Side-chain changes in a minibinder against an ANTAR domain-containing protein

The target was an ANTAR domain-containing protein from Eubacteriales.

Target sequence: MTNIIVAFPKQDNARNIKKILMQNGHHVDAVCSTGAQVLQSAGELGGGIVVCGYRFVDMMYTELHEYLPVQFEMLLVASPANCGNRDVENLVCLATPLKVNELLDTVEMMEYTITRRRKKLKQIPKERTKEEQELINEAKALLMERNNLSEEEAHRYIQKRSMDNGTGLTETAQMILSLLA

Starting binder sequence: GREQLKRFLEKLQEAHRAKFKILRKIMRPETAASIEQILQQQMQGLADKLNSGKPLSPEEKEAIDAKILQLLALLQRTYEKNVAEAERAAAAN

The predicted pose of the binder on its target:
Amino acid sequence: MTNIIVAFPKQDNARNIKKILMQNGHHVDAVCSTGAQVLQSAGELGGGIVVCGYRFVDMMYTELHEYLPVQFEMLLVASPANCGNRDVENLVCLATPLKVNELLDTVEMMEYTITRRRKKLKQIPKERTKEEQELINEAKALLMERNNLSEEEAHRYIQKRSMDNGTGLTETAQMILSLLA
Amino acid sequence: GREQLKRFLEKLQEAHRAKFKILRKIMRPETAASIEQILQQQMQGLADKLNSGKPLSPEEKEAIDAKILQLLALLQRTYEKNVAEAERAAAAN
């Protein structure tokens, strides 16, 4: 249902968290030990929750949070001193020592929040400037010419890649143009 | 087809090289190296599949296509965040 990435520098910690989540009805889509691994996995999934530690060999949780697709929320597991109590969007902290009930309750709350946010976004009509629509149309035209797609197929292609990557249609069109032009 | 996917991958590889020449100068070295390496490993896996000579099913071609765009999205997101931060730092001077 909601995708979950579990990321801790020590694999035993990540596997223990994964086991707890799976035993309680949550599917864990990836287990990572570095921030870069999380970013690669998040790109494949298109949204969900990252349950992670404070520091990795390659980056701090703050850097990881900056690079995550906007469709991902972060659940930081850290000492009380490192939980900081910052009011950071899409970030929740649980203090160690981690209690199983607190972990499960927090994950369930975050899943609910993600689901509610998705419903609100579907209710708001998307508006595009003329420039944005022209960019999307250019990408469709290039797909039709270079990939022998119908206009309908080119449109569906852009939509699917937008969903896969968690990028807006305009950003997705720009990416396609950079590969095809 | 297969030749178009090779061209897509080549374009991704070019973008990766170009953007990381800049990113290495503005990111923390260990972070830049880690992201650069995971992207390189993923692109090498795709190159191995495309250059193997084995037939690819439509499903395999779709997966490769989706993966190329996923890697490009990560590269561009990383680049844009770091360039925007560097530009803000320069403007403050």
């Amino acid at each position: 249902m909601t995708n979950i990435i579990v990321a801790f520098p020590k694999q035993d910690n990540a596997r223990n968290i994964k086991k707890i989540l799976m035993q309680n009805g949550h599917h864990v889509d990836a287990v990572c030990s570095t921030g870069a691994q999380v970013l690669q996995s998040a790109g494949e999934l298109g949204g969900g929750i990252v349950v992670c530690g404070y520091r990795f060999v390659d980056m701090m949780y703050t850097e990881l949070h900056e690079y995550l697709p906007v469709q991902f929320e972060m659940l930081l597991v850290a000492s009380p001193a490192n939980c900081g109590n910052r009011d950071v969007e899409n970030l929740v902290c649980l203090a160690t020592p981690l209690k199983v009930n607190e972990l499960l309750d927090t994950v369930e709350m975050m899943e609910y929040t993600i689901t509610r946010r998705r419903k609100k976004l579907k209710q708001i009509p998307k508006e595009r400037t003329k420039e944005e629509q022209e960019l999307i149309n250019e990408a469709k035209a290039l797909l039709m010419e270079r990939n022998n797609l119908s206009e309908e197929e080119a449109h569906r292609y852009i939509q699917k890649r937008s969903m896969d990557n968690g990028t807006g249609l305009t950003e997705t069109a720009q990416m396609i143009l950079s590969l095809l032009a | 087809g297969r030749e178009q996917l090779k061209r897509f991958l080549e374009k991704l590889q070019e973008a990766h090289r170009a953007k990381f020449k800049i990113l290495r100068k503005i990111m923390r070295p260990e972070t830049a190296a880690s992201i650069e390496q995971i992207l390189q490993q993923q692109m090498q896996g795709l190159a191995d599949k495309l250059n193997s000579g084995k037939p690819l099913s439509p499903e395999e071609k779709e997966a490769i296509d989706a993966k190329i765009l996923q890697l490009l999205a990560l590269l561009q997101r990383t680049y844009e965040k770091n360039v925007a931060e560097a530009e803000r730092a320069a403007a403050a001077n």

All structures and effects on binding described here were predicted by computation, and none was measured at the bench.

The first candidate, p.Gln76Leu, was predicted to bind worse than the starting design, which remained the template, meaning the best design so far. In binder helix 3, Gln76 only grazed target Ser178, and leucine made similarly marginal contact with target Met175. Although a few contacts appeared elsewhere, the change probably left a hydrophobic group at the rim of the interface with little opportunity for burial.

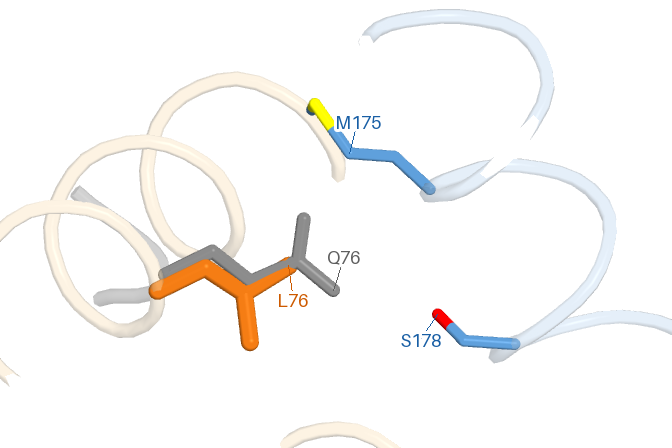
The p.Gln76Leu change beside target Met175 and Ser178, with the old side chain in gray, the new one in orange and target residues in blue. Dashes in these pictures mark polar contacts in a single prediction; some don't hold up in repeat predictions, and the text doesn't count them.

The change p.Ile38Met was predicted to stabilize the complex greatly. In binder helix 2, isoleucine had rested against target Ala36, Gln37 and Gln40. Methionine kept only Ala36 and Gln40, but binder Arg77 now reached target Leu68, and binder Thr78 met target Tyr67. A flexible, unbranched side chain may have fitted the target helix more easily and let the surrounding interface settle. This candidate became the template.

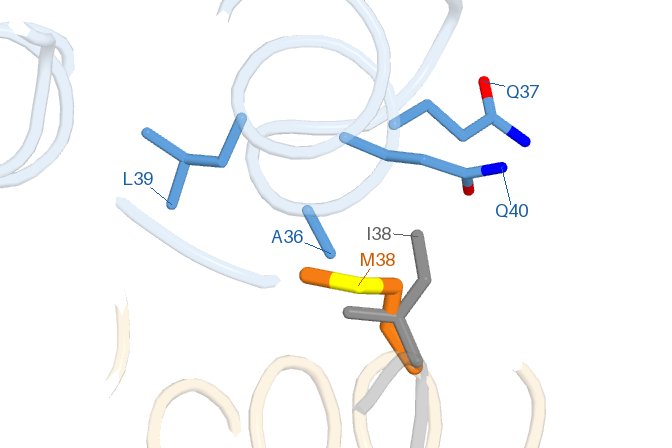
The p.Ile38Met change with target Ala36, Gln37, Leu39 and Gln40.

With p.Leu69Phe, predicted binding was about the same, and the template was kept. Leu69, in binder helix 3, lay against target Tyr157, Arg161, Met175 and Leu179. Phenylalanine gave up Tyr157 and added Thr172 and Ile176, suggesting that this largely nonpolar patch could accommodate either side chain.

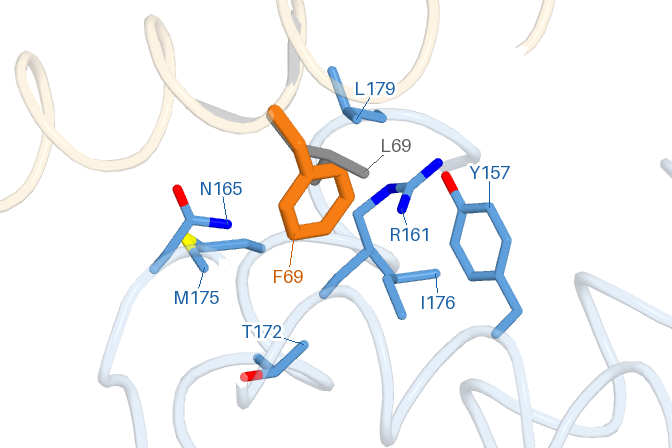
The p.Leu69Phe change among target Tyr157, Arg161, Thr172, Met175, Ile176 and Leu179.

The candidate carrying p.Glu62Tyr was predicted to bind worse and was set aside. Glu62 of binder helix 3 had formed a salt bridge with target Arg161. Tyrosine hydrogen-bonded to that arginine and leaned against both it and Lys160. Elsewhere, binder Leu69 gained target Ile176 while binder Arg77 lost target Leu68. The neutral ring apparently could not make up for the missing charge pair.

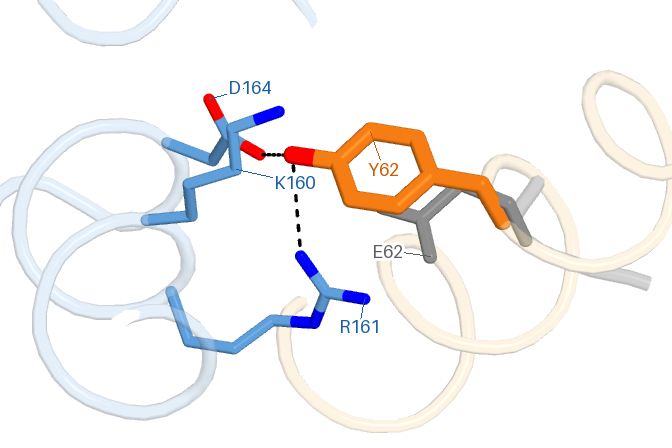
The p.Glu62Tyr change near target Lys160, Arg161 and Asp164.

Introducing p.Leu72Tyr left the predicted stability of the complex essentially unchanged. Leu72 in binder helix 3 touched target Met175 and Leu179, and tyrosine retained both while extending to Ser178. Binder Arg7 also came close to the like-charged target Arg146, which may have offset any gain. The template kept its leucine.

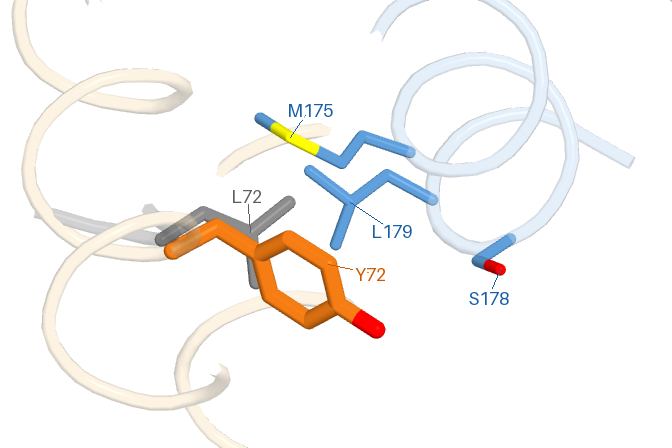
The p.Leu72Tyr change alongside target Met175, Ser178 and Leu179.

The change p.Ile35Ser was predicted to destabilize the complex severely and was not retained. From binder helix 2, Ile35 had nestled among target Leu39, Met59 and Tyr67. With serine, the binder could not be placed reliably on the target, so no new contacts could be assigned. A small polar side chain would be expected to leave this hydrophobic cluster poorly filled.

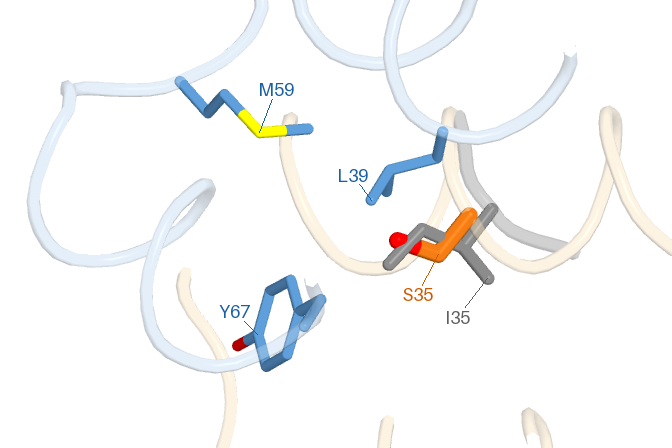
The p.Ile35Ser change with target Leu39, Met59 and Tyr67.

With p.Met38Leu, the binder was predicted to bind far worse, so methionine stayed. Both side chains touched target Ala36 and Gln40, and the contact partners alone did not explain the difference. Leucine and isoleucine are both branched, however, and both fared much worse than methionine, which suggests that shape and flexibility mattered more here than hydrophobicity alone.

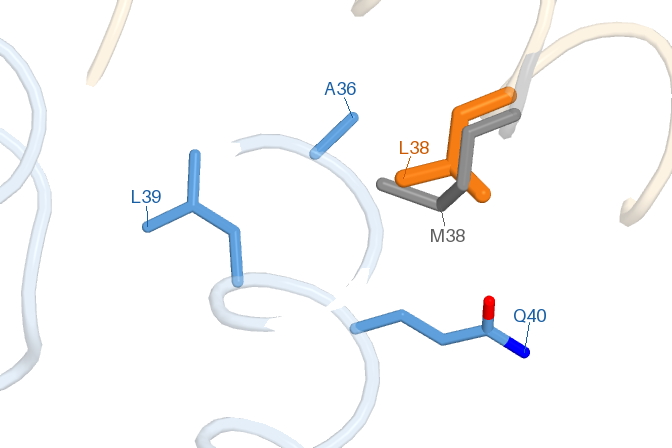
The p.Met38Leu change beside target Ala36, Leu39 and Gln40.

The p.Ala73Val candidate was predicted to bind worse and was dropped. Ala73, in binder helix 3, sat against target Asn165 and Met175, and valine added Thr167. However, binder Arg77 lost its hydrogen bond to the backbone of target Tyr67, binder Arg28 lost its packing against target Glu63, and binder Leu69 exchanged target Tyr157 for Ile176. Extra bulk at a close approach may have shifted the binder.

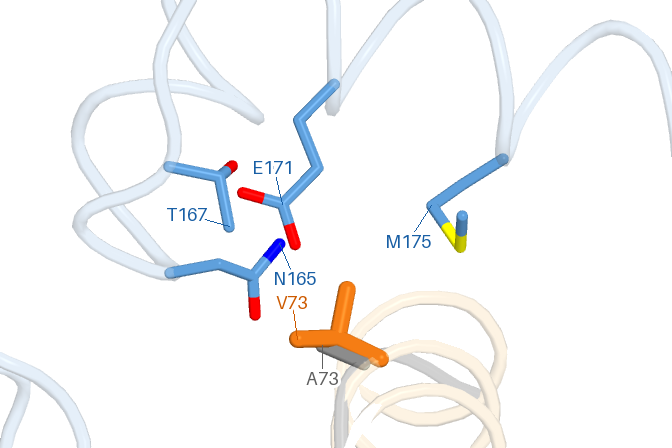
The p.Ala73Val change near target Asn165, Thr167, Glu171 and Met175.

A large destabilization of the complex was predicted for p.Ile68Gln, and the template stood. Ile68 of binder helix 3 had pressed against target Leu179, whereas glutamine found no lasting partner. Losses extended to helix 2, where binder Glu30 parted from target Asp58 and binder Ile35 from target Leu39 and Tyr67. A hydrophobic residue at position 68 therefore seemed to help seat the whole binder.

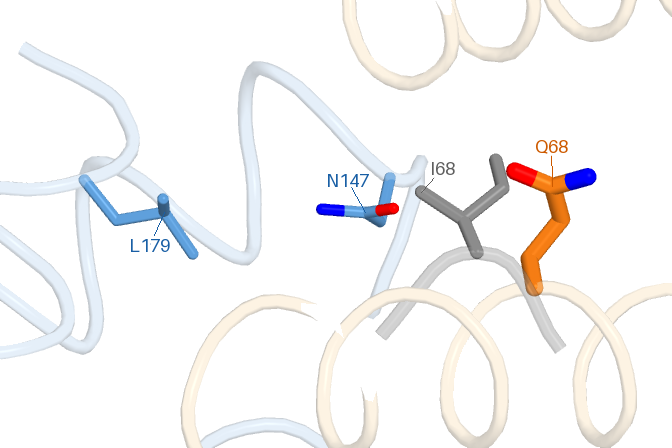
The p.Ile68Gln change with target Asn147 and Leu179.

The binder bearing p.Gln70Leu was predicted to bind much worse and was discarded. In binder helix 3, Gln70 lay against target Gly43 and hydrogen-bonded to its backbone. Leucine touched target Gly43, Glu44 and Asn165, but its side chain cannot form a hydrogen bond. Covering a polar backbone group while removing its partner probably cost more than the wider contact returned.

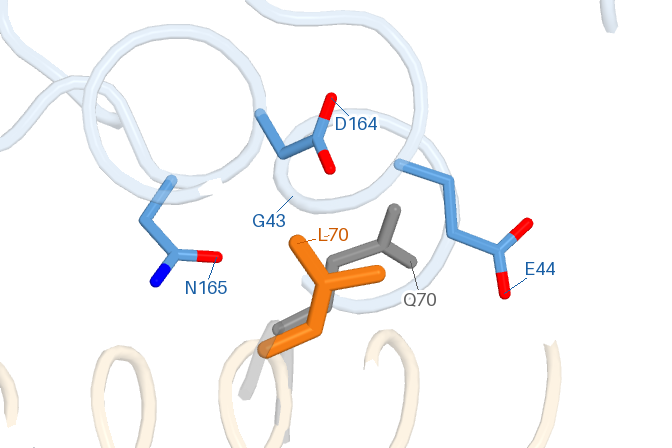
The p.Gln70Leu change among target Gly43, Glu44, Asp164 and Asn165.

The change p.Glu30Met was predicted to destabilize the complex strongly and was not adopted. Glu30, near the start of binder helix 2, had rested on target Asp58, while methionine only brushed Val57 and Asp58. Binder Arg77 lost target Leu68, although binder Gln4 gained a hydrogen bond to the backbone of target Arg146. These shifts hardly explained so large an effect. Glutamate often favors the first turn of a helix, so its role may have been partly structural.

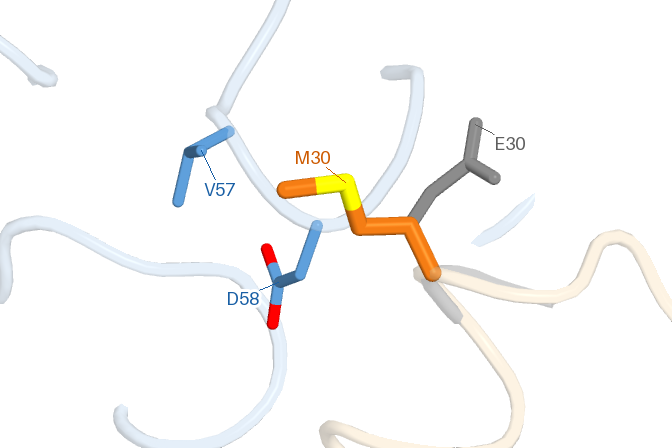
The p.Glu30Met change beside target Val57 and Asp58.

With p.Phe8Met, the binder was predicted to bind better. In binder helix 1, both phenylalanine and methionine contacted target Leu179 and Leu180. Binder Gln4 gained contact with Leu180, while binder Arg28 lost its packing against target Glu63. The more pliable methionine may have conformed better to the leucine pair, though the contacts gave no decisive reason. The candidate became the template, now carrying Met8 and Met38.

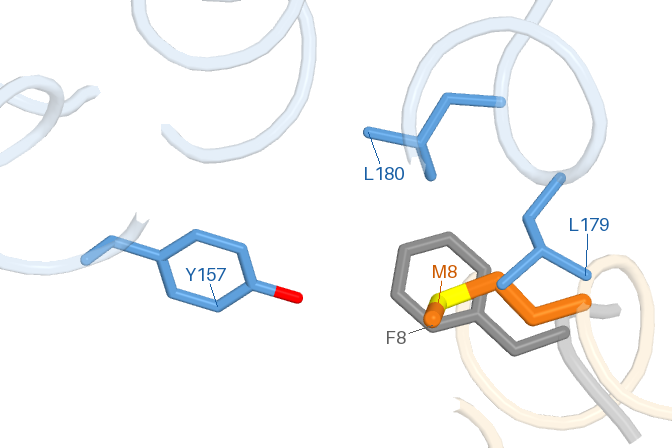
The p.Phe8Met change with target Tyr157, Leu179 and Leu180.

On this template, p.Leu69Phe was predicted to bind about as well as the leucine version and was not carried forward. Binder Leu69 touched target Arg161, Met175 and Leu179, and the ring added Tyr157 and Ile176. Meanwhile, binder Gln4 lost target Leu180 and binder Ala73 lost target Met175, so the gains and losses may have cancelled.

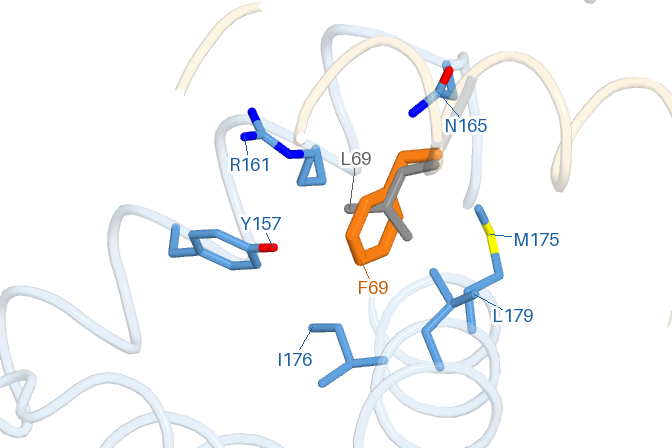
The p.Leu69Phe change beside target Tyr157, Arg161, Met175, Ile176 and Leu179.

The change p.Thr78Val was predicted to stabilize the complex. At this position in binder helix 3, both residues lay against target Tyr67. Valine has nearly the shape of threonine, with a methyl group in place of the hydroxyl, so the benefit plausibly came from presenting a fully nonpolar surface to the aromatic ring without added bulk. Val78 joined Met8 and Met38 in the template.

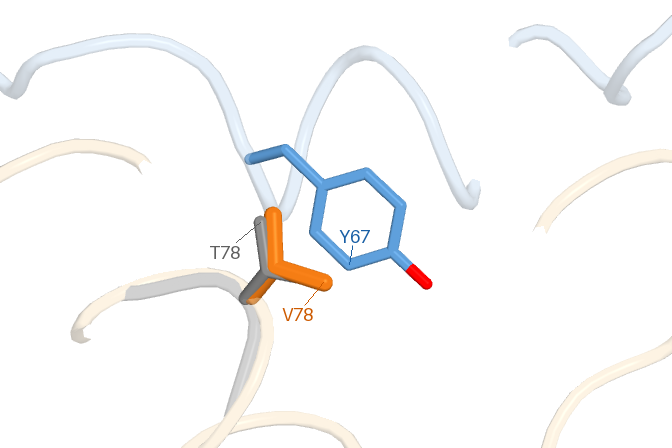
The p.Thr78Val change next to target Tyr67.

In the presence of Val78, p.Leu69Phe made no appreciable difference to predicted binding, and leucine was retained. Phenylalanine kept the contacts with target Tyr157, Arg161, Met175 and Leu179 and added Ile176, but binder Gln4 again lost target Leu180. Similar results on three templates suggested that the site tolerated a larger hydrophobic group without rewarding it.

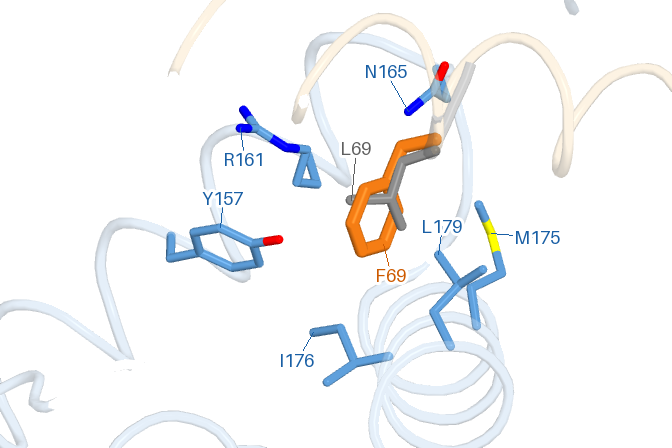
The p.Leu69Phe change with target Tyr157, Arg161, Met175, Ile176 and Leu179.

Worse binding was predicted for p.Leu74Phe, which left the template as it was. Leucine and phenylalanine each reached from binder helix 3 to target Leu39, but with the ring present, binder Gln70 no longer touched target Glu44. The larger side chain gained no partner and may have disturbed its neighbor one helical turn away.

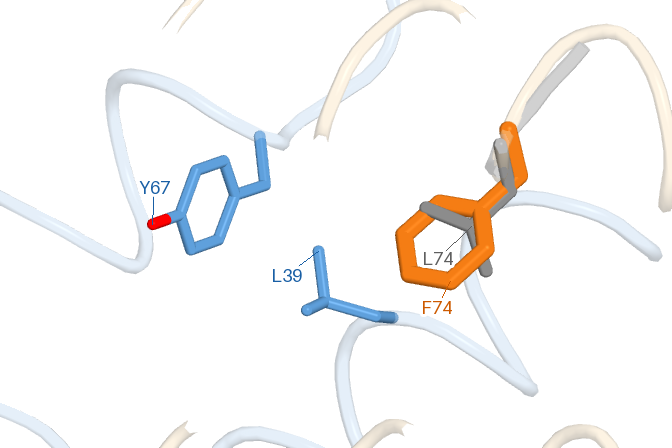
The p.Leu74Phe change near target Leu39 and Tyr67.

The change p.Val78Trp was predicted to destabilize the complex greatly and was rejected. Tryptophan kept valine's contact with target Tyr67 and also reached Leu39. Binder Lys81 gained a hydrogen bond to the backbone of target Glu66, and binder Asn82 settled against target Tyr67. However, binder Arg77 lost its packing against target Tyr67 and Leu68, and binder Glu85 approached the like-charged target Glu66. The bulky indole probably rearranged a region better suited to a small side chain.

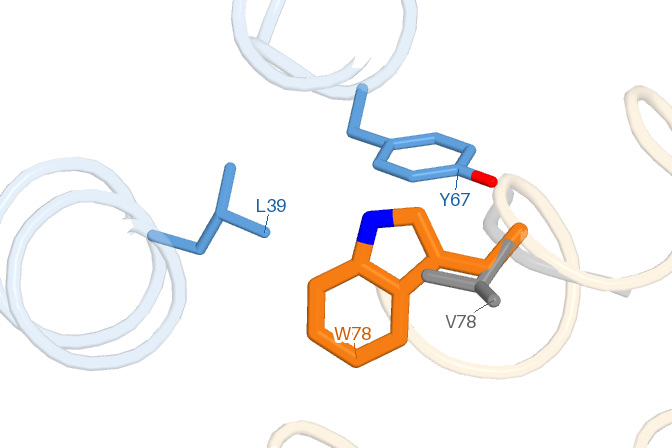
The p.Val78Trp change with target Leu39 and Tyr67.

The best design of the series was p.Phe8Met + p.Ile38Met + p.Thr78Val. It was predicted to bind far better than the starting design, and its interface was modelled with confidence.

Final binder sequence: GREQLKRMLEKLQEAHRAKFKILRKIMRPETAASIEQMLQQQMQGLADKLNSGKPLSPEEKEAIDAKILQLLALLQRVYEKNVAEAERAAAAN

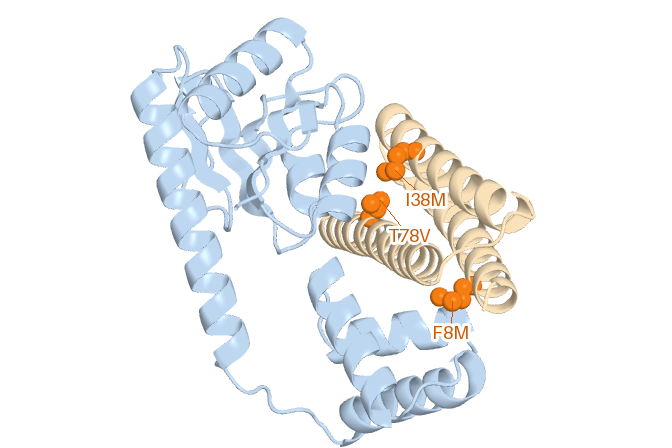
The whole final complex, with the target in pale blue, the binder in pale orange and the side chains that differ from the start as orange spheres.

Overall, the predictions favored a binder that covered two hydrophobic regions of the target with well-fitted side chains. Around target Leu39, Met59 and Tyr67, they favored isoleucine at binder position 35, leucine at 74 and a small nonpolar valine at 78, with unbranched methionine at 38 against nearby target Ala36 and Gln40. Around target Met175, Leu179 and Leu180, they favored methionine at binder position 8, isoleucine at 68 and a compact alanine at 73. Leucine sufficed at 69 and 72, where the aromatic replacements offered no advantage.

Among polar residues, the predictions favored binder Glu62 paired with target Arg161, binder Gln70 bonded to the backbone of target Gly43, and retention of binder Glu30 and Gln76 at the rim. Several poorer candidates also loosened the hold of binder Arg77 on target Tyr67 or Leu68, so that contact appeared worth preserving. The changes to avoid were polar replacements at binder positions 35 and 68, branching at 38, added bulk at 73, 74 and 78, and hydrophobic replacements that removed a salt bridge or hydrogen bond, even when they touched more of the target.